# A nanobody against an enterobacterial fimbrial protein

The surface covered by the binder was a patch of strands and loops on a fimbrial protein from Enterobacterales. The binder was a nanobody of 122 residues, numbered sequentially along its chain rather than by an antibody scheme.

Target: MTVSFGQVQQGLIDGVSYKRTPIDYRLACTSVATNALKMSLSWSAVTFNGLSAIQTNRTNLGIAIYQDATRLSNGDSLNFNLLGAHPALYAVPVKPTGTMLSDAGAFSGAMTMTLNYQ

Starting binder: QVQLQESGGGLVQAGGSLRLSCAASGTIYKIDSMGWYRQAPGKERELVAGIASDGSPLYADSVKGRFTISRDNAKNTVYLQMNSLKPEDTAVYYCAVTVRRSPSSRTRYKYWGQGTQVTVSS

All structures and binding outcomes here were computed, and none was measured. Each candidate was compared with its parent, the best design up to that point.

At the start, the target's loop from Asp68 to Thr70 met binder residues Ser33, Tyr37, Leu58 and Lys110. The neighboring target strand, Gly75 to Asn79, paired with the backbone of the binder's third complementarity-determining region (CDR3), where Arg106 and Arg108 formed salt bridges with target Asp76.

## CDR2 and the target's Asp68–Arg71 loop

The first candidate was p.Leu58Arg + p.Arg106Lys, and it was predicted to bind far more loosely than the parent. No reliable binding pose emerged. Leu58 had rested against target Ser17, Arg20 and Ala69, so an arginine there may have been repelled by Arg20. Lysine may also have been a poor substitute in Arg106's bonds to target Asn74 and Asp76.

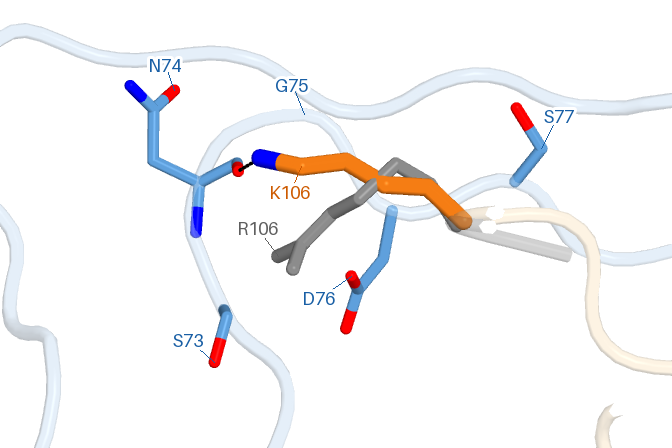
The p.Arg106Lys substitution beside target Ser73 to Ser77, with the old side chain gray, the new one orange and target residues blue. In every panel, a dashed line is a polar contact in that particular model; the text goes by what most predictions agree on, which may be fewer bonds.

Under p.Gly50Leu, predicted affinity dropped sharply. Gly50, in CDR2, had only grazed target Ala69, and the variant could not be placed with confidence. The site probably lacked room for a bulky side chain.

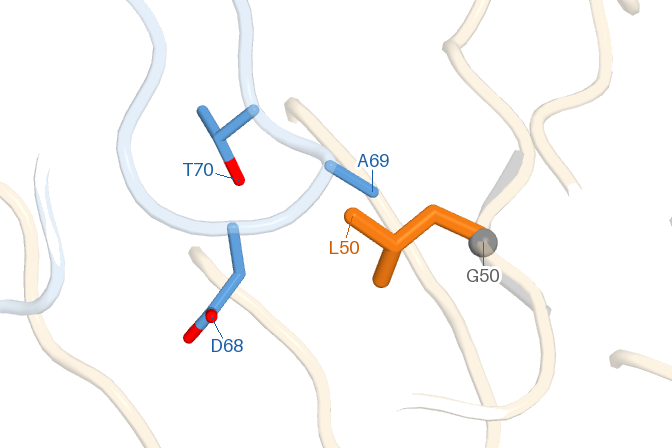
The p.Gly50Leu variant laid onto the parent's pose, near target Asp68, Ala69 and Thr70.

When p.Ala52Asn was introduced, predicted affinity rose greatly, and this candidate became the parent. Ala52 had made no consistent contact, whereas Asn52 lay against target Arg71 and hydrogen-bonded to its backbone. The small amide apparently had the reach and polarity to satisfy an exposed backbone group. Binder Asp54 also gained contact with target Leu51, and Thr107 a hydrogen bond to target Lys38.

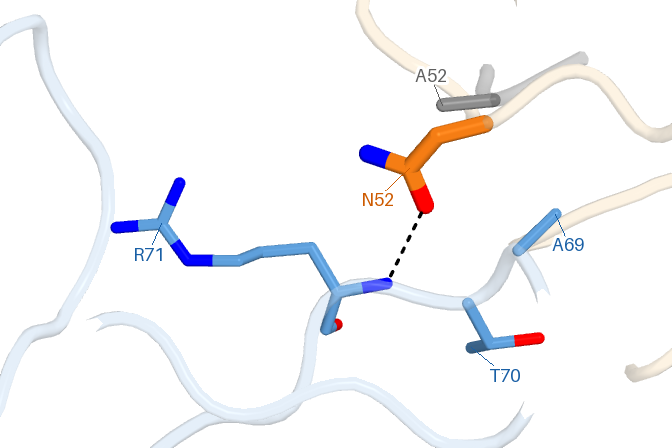
The p.Ala52Asn substitution with target Ala69, Thr70 and Arg71.

For p.Gly50Leu, repeated on the new parent, modelled binding deteriorated severely. Again the glycine's light touch on target Ala69 gave way to an unresolved pose, suggesting that Asn52 had done nothing to make room.

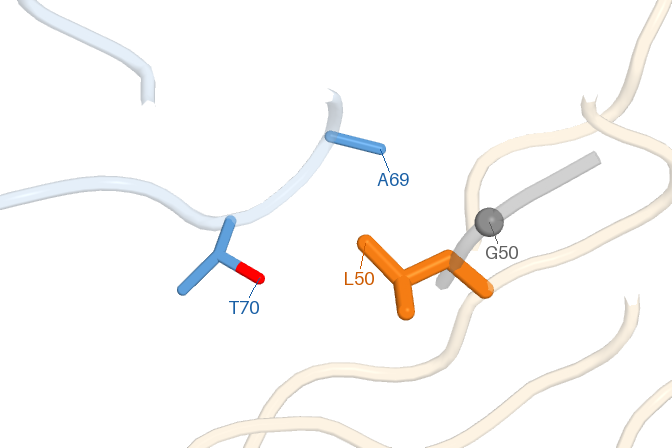
The p.Gly50Leu substitution near target Ala69 and Thr70.

## The CDR loops from target Val16 to Asn79

The pair p.Asn52Trp + p.Arg106His was strongly unfavorable in the prediction. No dependable pose was found. Tryptophan could hardly copy asparagine's compact bond to target Arg71, and histidine, short and mostly uncharged, was ill suited to a salt bridge with target Asp76. Either could have been responsible.

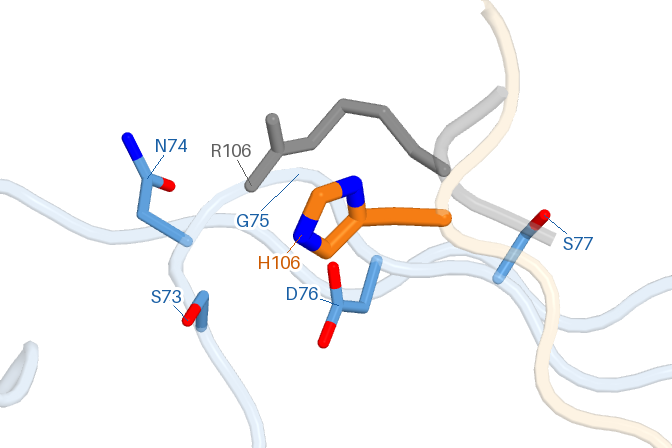
The p.Arg106His substitution, laid onto the parent's pose, beside target Ser73 to Ser77.

Next came p.Asp32Tyr + p.Leu58Ile, computed to be a looser binder than the parent. Tyr32, in CDR1, leaned on target Thr70, which aspartate had only brushed, and Ile58 added target Val16 to its contacts with Arg20 and Ala69. In CDR3, however, Arg106 lost its backbone bond to target Ser77, and Thr107 its bonds to Lys38 and Ser77. Those losses may have outweighed the added packing.

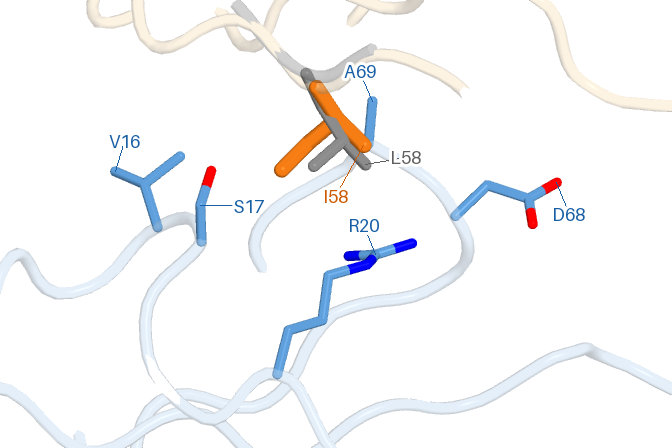
The p.Leu58Ile substitution among target Val16, Ser17, Arg20, Asp68 and Ala69.

Under p.Arg106Lys + p.Tyr109Lys, expected affinity moved downward. Lys106 kept the backbone bond to target Ser77 but lost the bond to Asn74 and the salt bridge with Asp76. Lys109 gave up tyrosine's marginal contact with target Asn79, and Thr107 again lost its hydrogen bonds. Positive charge alone seemed unable to replace arginine's broad guanidinium group, although the two substitutions were not separated.

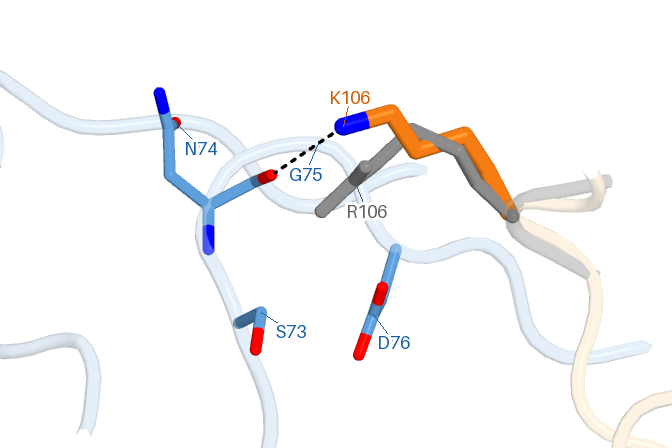
The p.Arg106Lys substitution beside target Ser73, Asn74, Gly75 and Asp76.

With p.Asn52Phe + p.Ser56Val in the binder, predicted affinity fell steeply. The pose became uncertain, so the fate of Ser56's contact with target Val16 was unknown. Phenylalanine has no side-chain group able to reproduce the bond to target Arg71, a plausible cause of the decline.

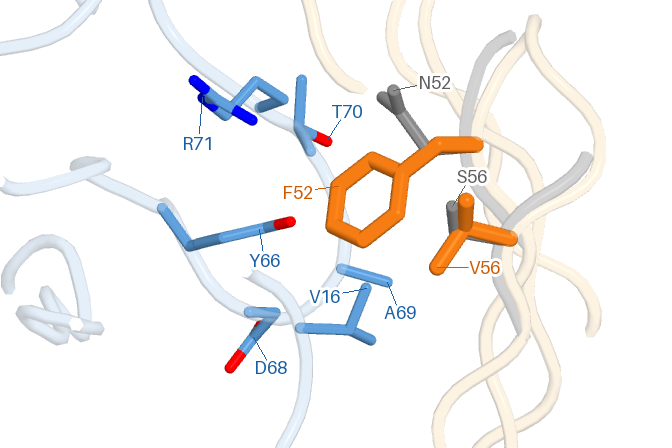
The p.Asn52Phe + p.Ser56Val variant laid onto the parent's pose, near target Val16, Tyr66 and Asp68 to Arg71.

For the p.Asp32Ile + p.Asp54Leu variant, binding was predicted to weaken greatly. Ile32 sat against target Thr70, and Leu54 retained the contact with target Leu51, both reasonable hydrophobic pairings. Yet the unchanged Asn52 lost its hold on target Arg71, which probably mattered more than the contacts gained elsewhere.

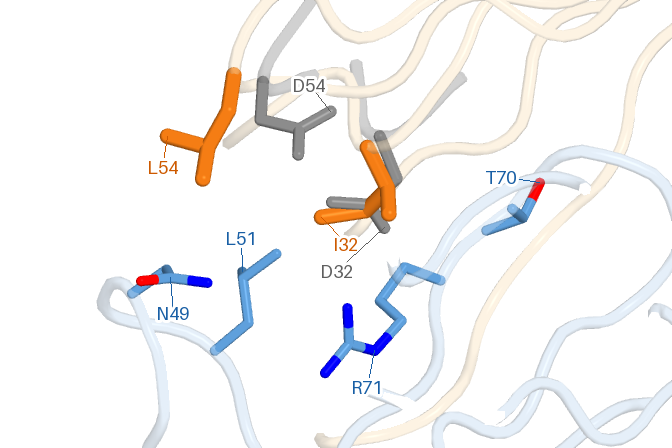
The p.Asp32Ile + p.Asp54Leu substitutions with target Asn49, Leu51, Thr70 and Arg71.

## CDR3 along the target strand, and the flanking loops

The combination p.Arg106Thr + p.Thr107Tyr was unfavorable for modelled binding. Tyr107 still hydrogen-bonded to target Lys38 and now lay against it, but exchanged the bond to Ser77 for packing. Thr106 preserved the backbone pairing while losing the links to target Asn74 and Asp76, presumably because it was short and neutral.

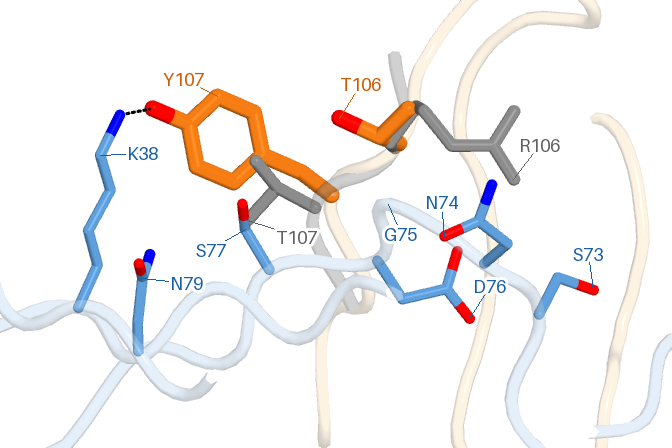
The p.Arg106Thr + p.Thr107Tyr substitutions with target Lys38, Ser73 to Ser77 and Asn79.

The candidate p.Asp32Leu + p.Arg108Pro was predicted to bind more tightly and replaced the parent. Leu32 settled against target Thr70. Pro108 kept the contact with target Leu78 but, lacking both a charge and a backbone NH, lost the salt bridge to Asp76 and the bond to Ser77. Binder Arg100 took up a salt bridge with Asp76, while Arg106 let go of Asn74 and Gly75. Removing a negative charge near Asp76 may have helped, but neither substitution could be credited alone.

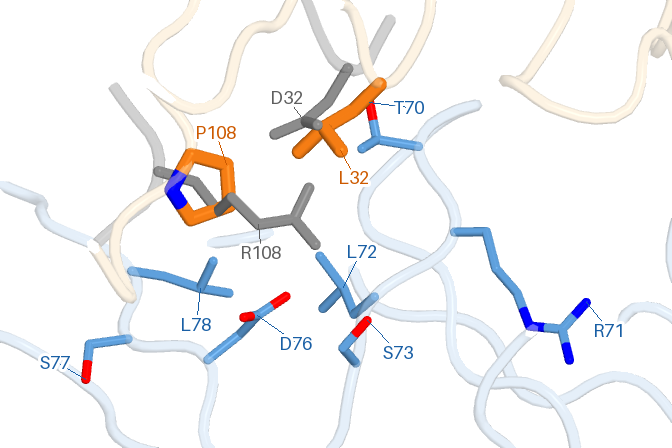
The p.Asp32Leu + p.Arg108Pro substitutions with target Thr70 to Ser73 and Asp76 to Leu78.

Under p.Thr107Ser, computed affinity hardly moved, and the parent was retained. In this parent Thr107 only skimmed target Ser77 and Asn79, whereas Ser107 hydrogen-bonded to the Ser77 backbone. The new bond brought no evident benefit, suggesting that either small hydroxyl side chain would serve.

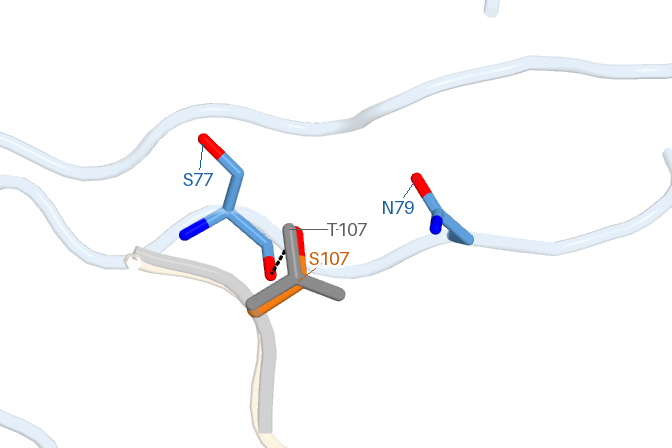
The p.Thr107Ser substitution beside target Ser77 and Asn79.

When p.Pro57Tyr was placed in CDR2, predicted affinity fell. Both residues made only glancing contact with target Val16, but neighboring Leu58 lost its contact with target Ser17. Proline may have helped by restraining the binder's backbone, a role tyrosine could not fill.

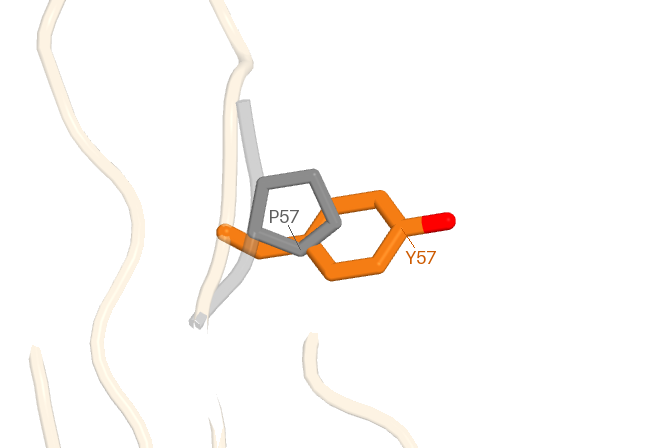
The p.Pro57Tyr substitution, with no target residue close enough to be drawn.

For p.Asp54Asn + p.Arg106Pro, expected binding deteriorated markedly. Asn54 drew back from target Leu51, and framework residue Leu47 shifted from target Ala69 to Asp68. Pro106 kept the backbone bond to target Ser77, the only steady contact Arg106 made in this parent. These modest changes did not explain so large a decline.

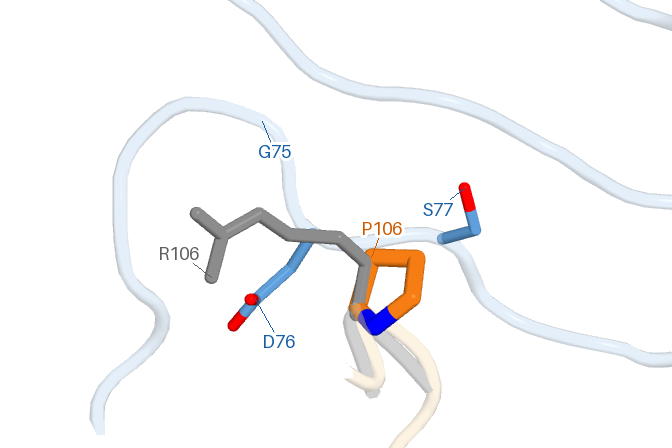
The p.Arg106Pro substitution beside target Gly75, Asp76 and Ser77.

The pair p.Leu58Thr + p.Pro108Leu was favorable in the prediction and was carried forward. Thr58 touched only target Ala69, giving up Val16, Ser17 and Arg20. Leu108 lay against target Asp76 and Leu78 and restored the backbone bond to Ser77, while Arg106 regained its Gly75 contact and Asp76 salt bridge. A backbone NH combined with a hydrophobic side chain plausibly suited this strand, though Thr58 may also have contributed.

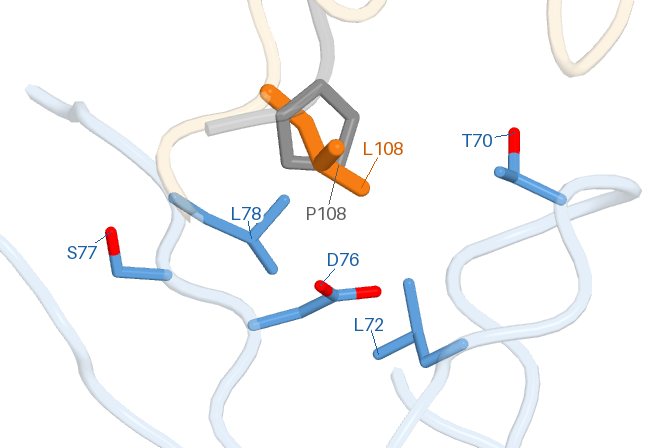
The p.Pro108Leu substitution with target Thr70, Leu72, Asp76, Ser77 and Leu78.

## The interface margins and CDR1

The candidate carrying p.Pro57Trp + p.Tyr109Ser was modelled as a far looser binder than the parent. Despite its size, Trp57 reached target Val16 no better than proline. Ser109 lost the faint contact with target Asn79, and Thr107 its bond to Ser77. As both replaced residues were peripheral, an effect on loop shape seemed possible.

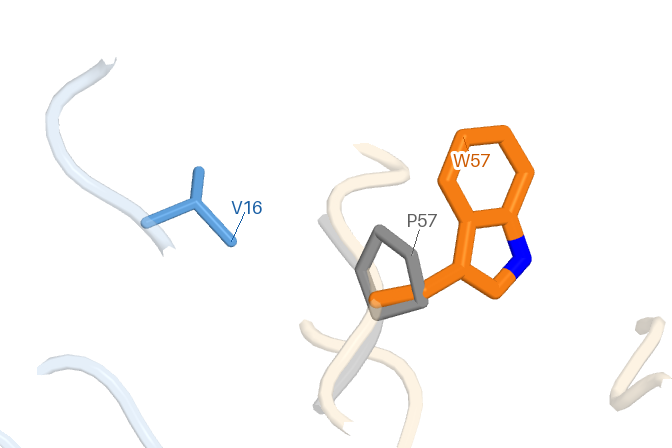
The p.Pro57Trp substitution near target Val16.

Under p.Leu32Arg, predicted affinity stayed about level, and leucine was kept. Arg32 traded packing on target Thr70 for a bond to the Arg71 backbone and a salt bridge with Asp76. Meanwhile, binder Arg100 lost its own bridge to Asp76, and Thr98 its contact with Thr70. One arginine appeared simply to have displaced another.

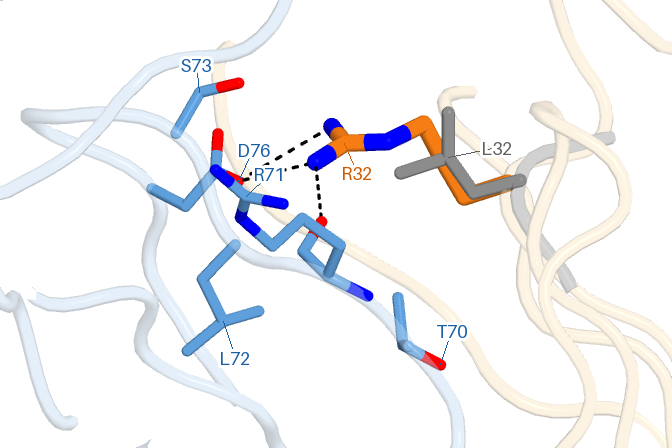
The p.Leu32Arg substitution with target Thr70 to Ser73 and Asp76.

When p.Leu32Glu + p.Ser33Arg was introduced, computed affinity fell sharply. Glu32 scarcely reached target Thr70 and returned a negative charge to the vicinity of Asp76. Arg33 pressed against target Ala69 and Thr70 without serine's hydrogen bond, and Asn52 lost its contacts with Arg71. The long arginine may have pushed this loop away, although glutamate's share was unresolved.

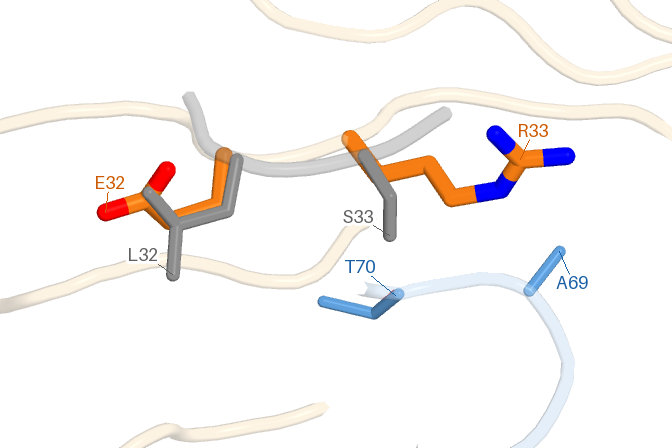
The p.Leu32Glu + p.Ser33Arg substitutions beside target Ala69 and Thr70.

## The assembled interface

The best design carried p.Asp32Leu + p.Ala52Asn + p.Leu58Thr + p.Arg108Leu. It was predicted to bind far more tightly than the starting nanobody, and its interface was modelled with confidence.

Final binder: QVQLQESGGGLVQAGGSLRLSCAASGTIYKILSMGWYRQAPGKERELVAGINSDGSPTYADSVKGRFTISRDNAKNTVYLQMNSLKPEDTAVYYCAVTVRRSPSSRTLYKYWGQGTQVTVSS

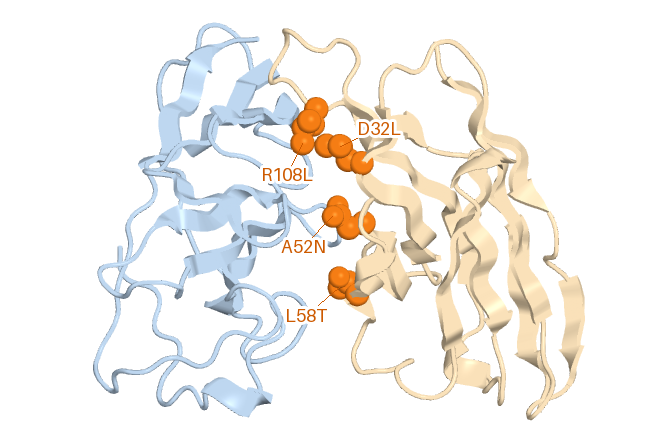
The whole final complex, with the target pale blue, the binder pale orange and side chains that differ from the start as orange spheres.

Against the target's Asp68–Arg71 loop, the predictions favored compact, polar side chains. Binder Asn52, bonded to the Arg71 backbone, was the only gain traced to a single substitution. Ser33 hydrogen-bonded to Thr70, while Tyr37 and Lys110 engaged Asp68, although these last two were never varied. Position 32 accepted leucine or arginine about equally, and the small Thr58 sufficed against Ala69.

Along the target's Gly75–Leu78 strand, the predictions favored backbone pairing with Ser77, a hydrophobic Leu108 against Leu78, and threonine or serine at binder position 107. Target Asp76 was served by Arg100 and Arg106, and offering it another arginine added nothing evident.

The predictions argued against leucine in place of Gly50 and tyrosine in place of Pro57. With less certainty, because the substitutions came in pairs, they also disfavored aromatic residues at 52, bulk at 33, and replacement of Asp54, Arg106 or Tyr109. Above all, they discouraged added packing that came at the cost of the hydrogen bonds to target Arg71 and Ser77.